Designing a nanobody against UmuD

The target is the error-prone repair protein UmuD from Hydrogenophilus.

Target sequence: MYSTGFPSPAEHEWEKPLSLDRYLIAHPLATFFMRVGGDSLIAHGIHPGDILIVDRAVTPKVGDWVIAVEAGSFAVRCVERGQPLMVWGVVVGIARKLR

Starting nanobody, numbered sequentially along the chain: QVQLQESGGGLVQAGSSLRLACAATGSTSSIRTMGWYRQAPGKQRGMVAIITSGGTTKYADSVKGRFTISRDNAKNTVYLQMNSLKPEDTATYYCHAEAIYPSSDIWLEVFYWGQGTQVTVSS

Predicted starting complex, target first:
Amino acid sequence: MYSTGFPSPAEHEWEKPLSLDRYLIAHPLATFFMRVGGDSLIAHGIHPGDILIVDRAVTPKVGDWVIAVEAGSFAVRCVERGQPLMVWGVVVGIARKLR
Amino acid sequence: QVQLQESGGGLVQAGSSLRLACAATGSTSSIRTMGWYRQAPGKQRGMVAIITSGGTTKYADSVKGRFTISRDNAKNTVYLQMNSLKPEDTATYYCHAEAIYPSSDIWLEVFYWGQGTQVTVSS
Repeated sequence: MYSTGFPSPAEHEWEKPLSLDRYLIAHPLATFFMRVGGDSLIAHGIHPGDILIVDRAVTPKVGDWVIAVEAGSFAVRCVERGQPLMVWGVVVGIARKLR
Repeated sequence: QVQLQESGGGLVQAGSSLRLACAATGSTSSIRTMGWYRQAPGKQRGMVAIITSGGTTKYADSVKGRFTISRDNAKNTVYLQMNSLKPEDTATYYCHAEAIYPSSDIWLEVFYWGQGTQVTVSS
């Protein structure tokens, strides 16, 4: 099964309007949504209530935001040179509702 | 992390009953809410029923009185009893779980989905 539950009208792909699922989700079976609680990352543009789009099939690189495994839980981290992380998945997008 | 596995789907006649099960494995103590969503071809995925760890339930209007969600905490399994099935109930049914993972001053609410199980109701 390769469907994520998002529709894909294959025969007219060049006529498709932009959809956020097509824009943000490259690997549907490896993609997870996570809502952020707390405000410790506002200075980095990650706000309480944000939905992180996390792709487990993407190879992390320096400068990426990632979900790391720390002390048996998840943490939001930025990949830095020379700082090993146990990366669970790469944050490939953020969705924020303003209303 | 949590993995969800649905079972119990199938082809049945209108008016029949069917019982779906979803077993959760992995870090199941983090799960706060489990439930069922469904998606028919060409439609958006929609909530059918949810149940919290404390036993509070919520149902879509279209299934109230016909469907019952229940939870066996010892087995980390949620069930959907579907009675008086109609052709309009035909869909892929997806198990859903919401878990919360705390750290020191931030937490993440993670949304998990099963692979889905097909329910087809013939008239």

Every structure and binding outcome here is a computed prediction, and none has been measured in an experiment.

1. The swap Trp107Leu, in the binder's CDR3 loop, lowers predicted affinity relative to the starting design. Tryptophan lies against target Gly37 and Gly38; leucine keeps the packing and backbone hydrogen bond with Gly37 but loses Gly38. Glycines leave the backbone exposed, and a broad ring probably covers such a surface better than a smaller, branched side chain. The starting design remains the running best.

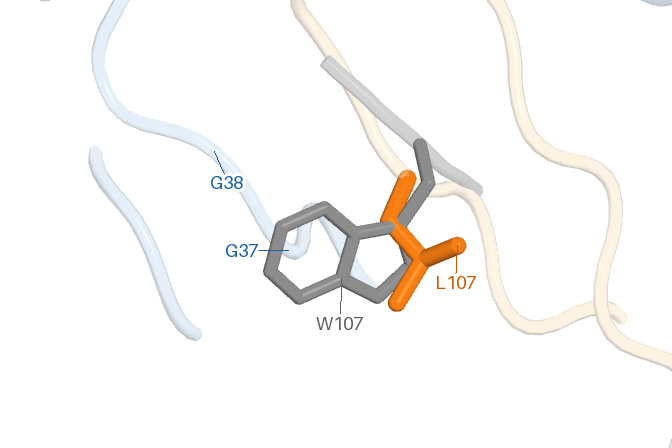
Trp107Leu beside target Gly37 and Gly38, with the old side chain gray, the new one orange and target residues blue. The close-ups each come from a single predicted structure, whose polar contacts are dashed; the text counts only contacts that most of the models share.

2. With Val110Pro, also in CDR3, the variant comes out behind in the prediction. Proline touches target Met34 and Phe74 as valine does, while binder Glu98 gains a salt bridge to target Arg35 and binder Phe111 reaches target Ile51. These contacts do not explain the loss, though proline's restricted backbone may fit poorly alongside a target strand. Valine stays.

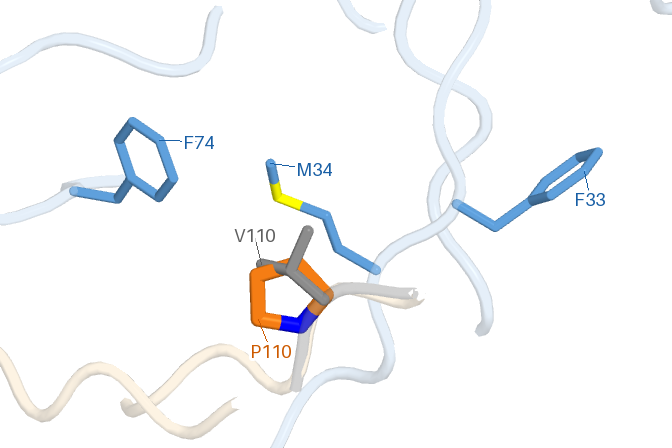
Val110Pro with target Phe33, Met34 and Phe74.

3. Tyr112Glu, at the end of CDR3, makes predicted affinity far lower. Tyrosine rests against target Phe32, whereas the glutamate variant cannot be placed reliably on the target. A likely reason is that a charged carboxylate is a poor substitute for an aromatic ring beside a nonpolar side chain. The swap is dropped.

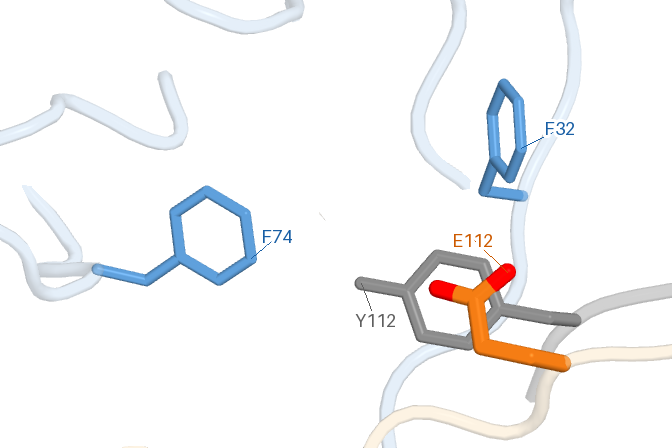
Tyr112Glu with target Phe32 and Phe74.

4. Combining the CDR3 swaps Asp105Leu and Tyr112Glu leaves the variant far behind in the prediction. Asp105 only grazes the target loop from Gly38 to Ser40, and Tyr112 meets target Phe32; after the swaps, no dependable binding arrangement emerges. Tyr112Glu alone causes a large loss, so little can be learned about the leucine. Neither is kept.

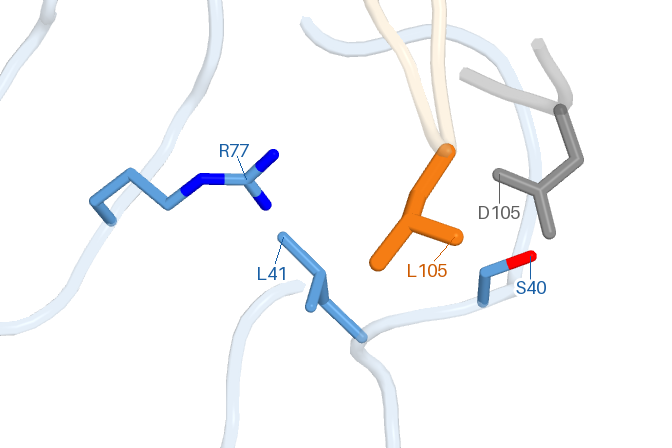
Asp105Leu with target Ser40, Leu41 and Arg77.

5. Thr56Ser, in the binder's CDR2, leaves predicted affinity about the same. Neither residue makes a consistent contact with the target, which probably explains why removing a methyl group matters so little. The running best is unchanged.

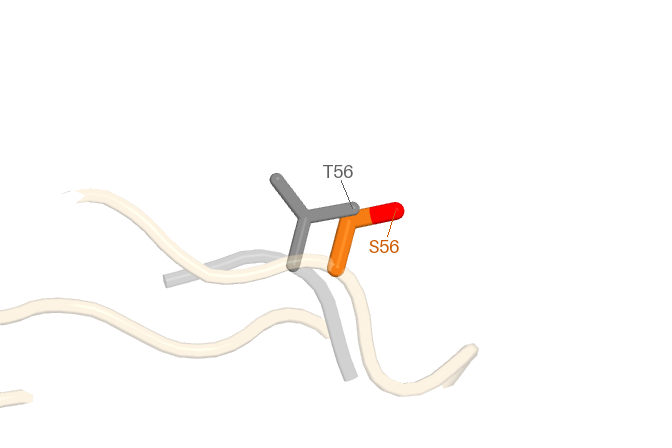
Thr56Ser, with no target residue near enough to be drawn.

6. Ile106Tyr and Val110Phe enter CDR3 together, and the modelled interface improves. Ile106 touches target Val36 and Leu41; tyrosine touches Leu41 and Val76 and hydrogen-bonds to the Val76 backbone. Val110 meets target Met34 and Phe74, while phenylalanine meets Phe32, Met34 and Trp88. Binder Asp105 also gains packing and a hydrogen bond with target Ser40. In exchange, binder Pro102 loses its hydrogen bond to target Ser73, and binder Phe111 loses its backbone bond and packing with target Phe33. The larger rings plausibly fill these hydrophobic patches better, but neither swap can be credited alone. Both pass into the running best.

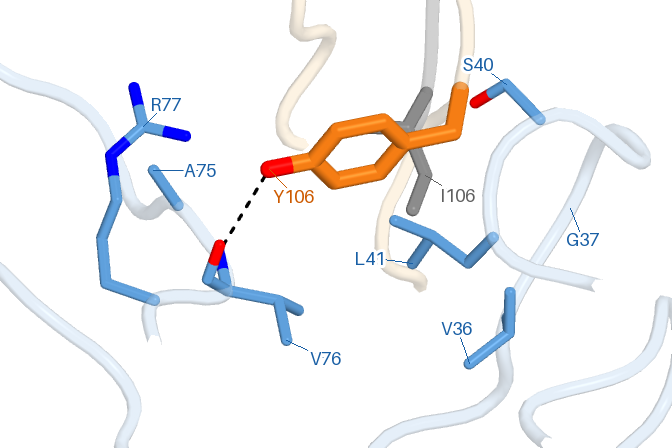
Ile106Tyr with target residues including Val36, Leu41 and Val76.

7. After Pro102His in CDR3, the prediction is essentially level with the running best. Both residues merely brush target Ser73, so histidine's polar ring apparently finds no useful partner. Proline is retained.

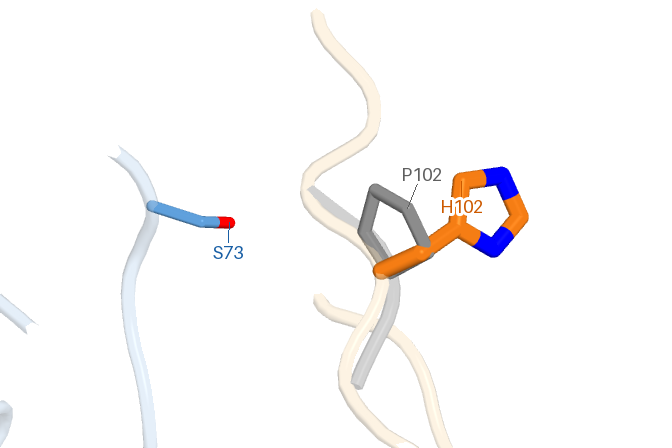
Pro102His beside target Ser73.

8. With the CDR3 swaps Tyr106Met and Glu109Ser, the modelled interface deteriorates sharply. Tyr106 lies against target Leu41 and Val76 and bonds to the Val76 backbone, while Glu109 holds target Arg35 through packing, a backbone hydrogen bond and a salt bridge. The variant finds no convincing position on the target. Methionine lacks the hydroxyl and serine lacks the negative charge, so either swap could be responsible, or both. Neither is carried forward.

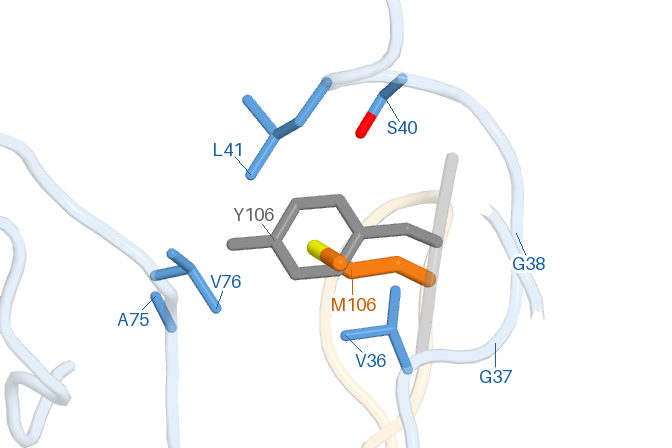
Tyr106Met with target residues including Ser40, Leu41 and Val76.

9. Asp105Gly removes a CDR3 side chain, and predicted affinity is higher. Aspartate sits against target Ser40 and hydrogen-bonds to it through both side chain and backbone. Glycine keeps a backbone bond to that serine and adds one between the two backbones. Binder Ser104 now bonds to Ser40 as well, and binder Phe110 reaches target Phe74. Glycine can adopt backbone angles that other residues resist, which may let the two loops fit more closely. This variant becomes the running best.

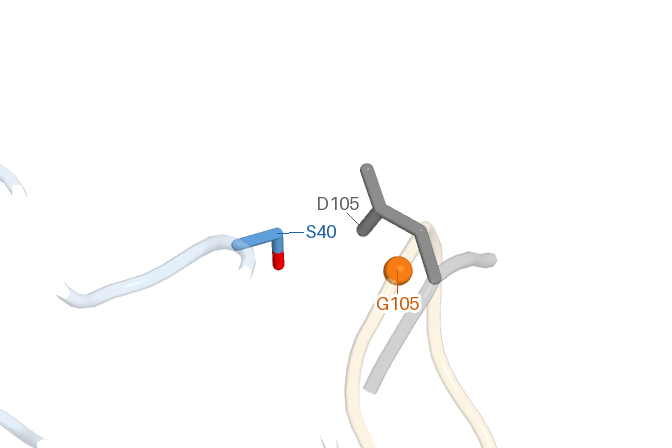
Asp105Gly beside target Ser40.

10. Phe110Tyr adds a hydroxyl to a CDR3 ring, with no appreciable change in predicted affinity. The ring still contacts target Phe32 and Met34 but exchanges Phe74 and Trp88 for Phe33, and binder Gly105 gains a backbone hydrogen bond with target Asp39. Gains and losses seem to cancel, and phenylalanine stays.

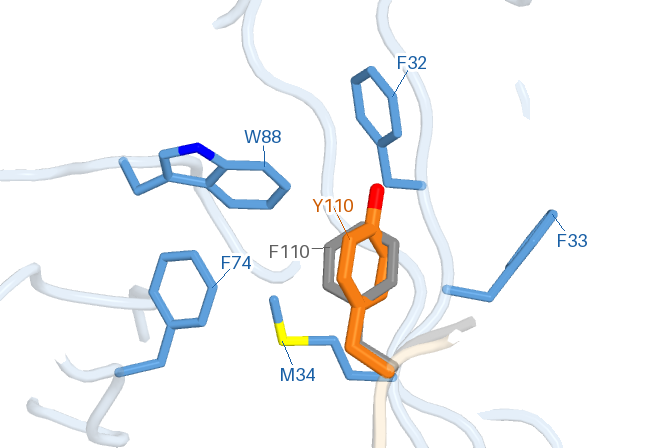
Phe110Tyr with target Phe32, Phe33, Met34, Phe74 and Trp88.

11. The CDR3 variant Gly105Thr comes out behind in the prediction. Threonine hydrogen-bonds to target Ser40 through its side chain and its backbone, but glycine's bond between the two backbones disappears. Binder Ser104 also loses its bond to Ser40, and binder Phe110 no longer touches target Phe74. A branched side chain probably restricts the loop's shape at a cost that the new hydrogen bond does not repay. The running best keeps glycine.

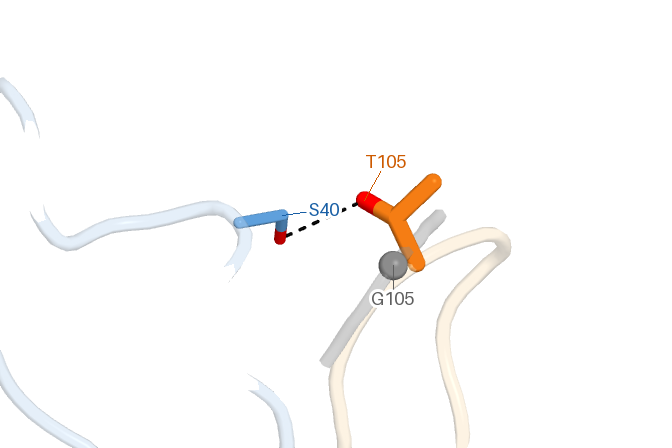
Gly105Thr beside target Ser40.

12. Gly105Ala puts a single methyl group at the same position, and predicted affinity is lower. Alanine's backbone still bonds to target Ser40, yet the bond between the two backbones is lost, as is the one from binder Ser104. Aspartate, threonine and alanine all lack these two bonds, which suggests that even a minimal side chain hinders the close approach of the loops. The swap is discarded.

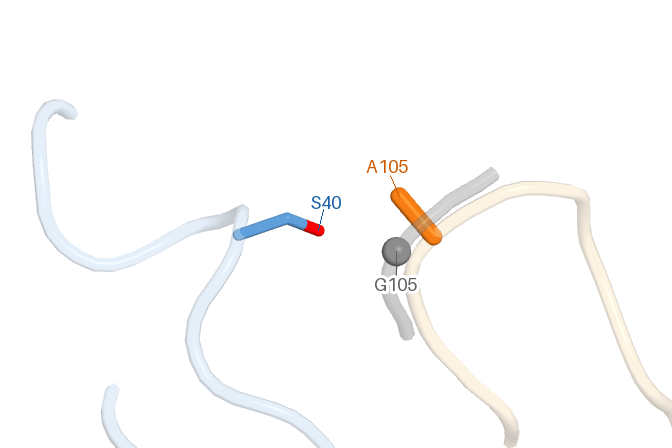
Gly105Ala beside target Ser40.

13. When Phe111Trp enlarges a CDR3 ring, the variant comes out ahead in the prediction. Both rings lie against target Arg35. Elsewhere, binder Gly105 gains a backbone hydrogen bond with target Asp39, and binder Phe110 loses contact with target Phe74. Tryptophan's broad, electron-rich ring is generally a good partner for the positive charge of arginine and may help here, although the contacts alone do not establish the cause. Trp111 joins the running best.

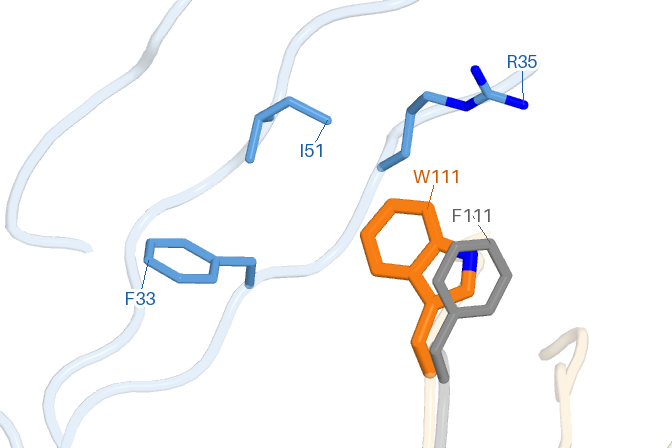
Phe111Trp with target Phe33, Arg35 and Ile51.

14. Gly105Asn and Tyr106Gln, neighbours in CDR3, together make predicted affinity far lower. Glycine bonds to the backbones of target Asp39 and Ser40, whereas asparagine only skims the stretch from Gly37 to Ser40. Glutamine keeps tyrosine's contact with target Leu41 and bonds to Ser40, but gives up both the packing and the hydrogen bond at Val76. Binder Ser104 loses its bond to Ser40, while binder Leu108 picks up target Val36 and Ile67. Disturbing two adjacent attachment points probably explains the size of the drop, though the share due to each swap is unknown. Both are dropped.

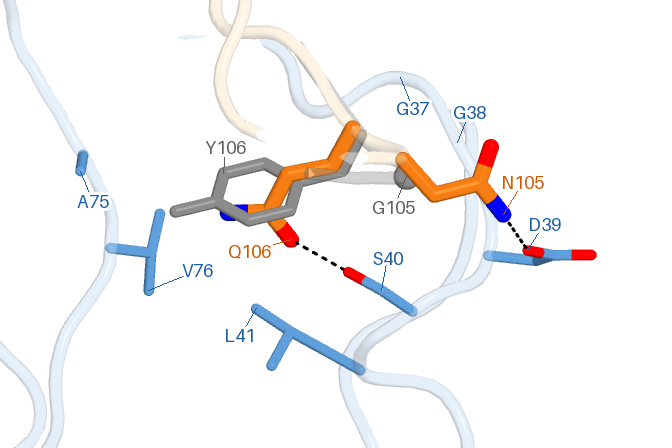
Gly105Asn and Tyr106Gln with target residues including Asp39, Ser40, Leu41 and Val76.

15. With Tyr106His in CDR3, the modelled interface deteriorates. Like tyrosine, histidine touches target Leu41 and Val76 and bonds to the Val76 backbone, and it adds a bond to Ser40, so its own contacts do not explain the result. Around it, binder Pro102 gains a bond to target Ser73, binder Ser103 reaches target Ala75, and binder Leu108 reaches target Val36. Meanwhile, binder Ser104 and Gly105 lose their backbone bonds to target Ser40 and Asp39, respectively, and binder Phe110 leaves target Trp88. The smaller ring may seat the whole loop less favorably. Tyrosine is retained.

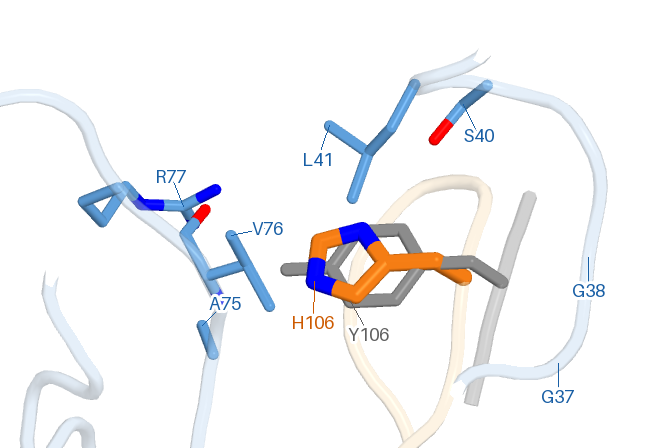
Tyr106His with target residues including Ser40, Leu41 and Val76.

16. Leu108Gln, within CDR3, puts the variant far behind in the prediction. Leucine nestles among target Met34, Phe74 and Val76; with glutamine, the binder's placement becomes uncertain. Burying a polar amide among these nonpolar side chains would cost it hydrogen bonds to water with little in return, which is a likely reason for the loss. The running best keeps leucine.

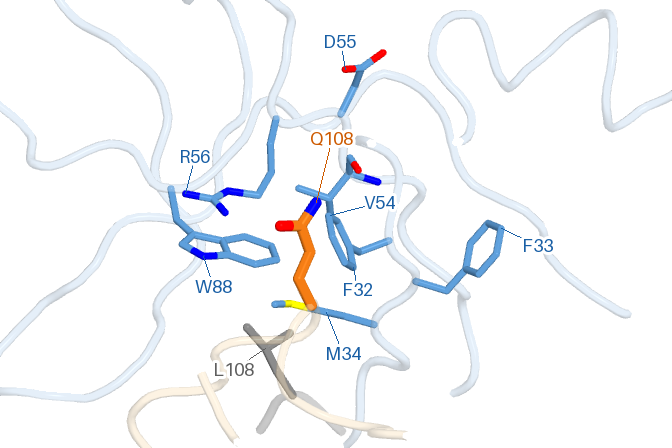
Leu108Gln, with the variant overlaid on the earlier design's pose and target residues including Phe32, Phe33, Met34 and Trp88 drawn.

The overall best is variant 13, which carries Asp105Gly, Ile106Tyr, Val110Phe and Phe111Trp. Its predicted affinity is far higher than that of the starting design, although its interface is modelled with only moderate confidence.

Final sequence: QVQLQESGGGLVQAGSSLRLACAATGSTSSIRTMGWYRQAPGKQRGMVAIITSGGTTKYADSVKGRFTISRDNAKNTVYLQMNSLKPEDTATYYCHAEAIYPSSGYWLEFWYWGQGTQVTVSS

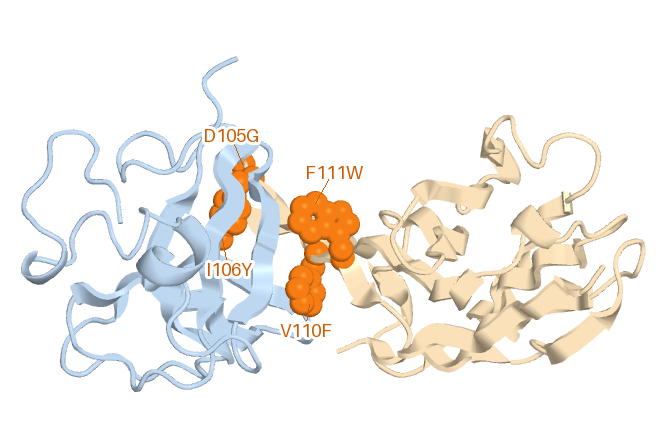
The whole final complex, with the target pale blue, the binder pale orange and the side chains that differ from the start as orange spheres.

Against this target, the predictions favor a CDR3 that runs alongside the strand from target Phe32 to Gly37, with binder positions 104 to 111 carrying most of the interface. Backbone hydrogen bonds align the chains: binder Glu109 pairs with target Arg35, binder Trp107 with target Gly37, and binder Gly105 with target Asp39 and Ser40, while binder Ser104 also bonds to Ser40. Glycine is the preferred residue at 105, probably because it allows the loops to meet closely. Outside this stretch, binder Gln1 and Tyr101 add packing around target Phe74.

Among side chains, the predictions favor leucine at binder position 108, in the hydrophobic patch of target Met34, Phe74 and Val76, and a broad tryptophan at 107 over target Gly37 and Gly38. Tyrosine at 106 and phenylalanine at 110 are favored as a pair, the first reaching target Leu41 and Val76 and the second the patch around target Phe32, Met34 and Trp88; tyrosine does about as well at 110. Target Arg35 is best served by tryptophan at binder position 111 and also forms a salt bridge with binder Glu109, whose separate contribution is untested.

The predictions argue against a polar residue such as glutamine at binder position 108, proline at 110, smaller replacements for the rings at 106 and 107, and even a small side chain at 105. They also strongly disfavor glutamate at 112, at least in the starting design, where Tyr112 rests against target Phe32. Swaps at positions with little or no target contact, such as 56 and 102, make little predicted difference.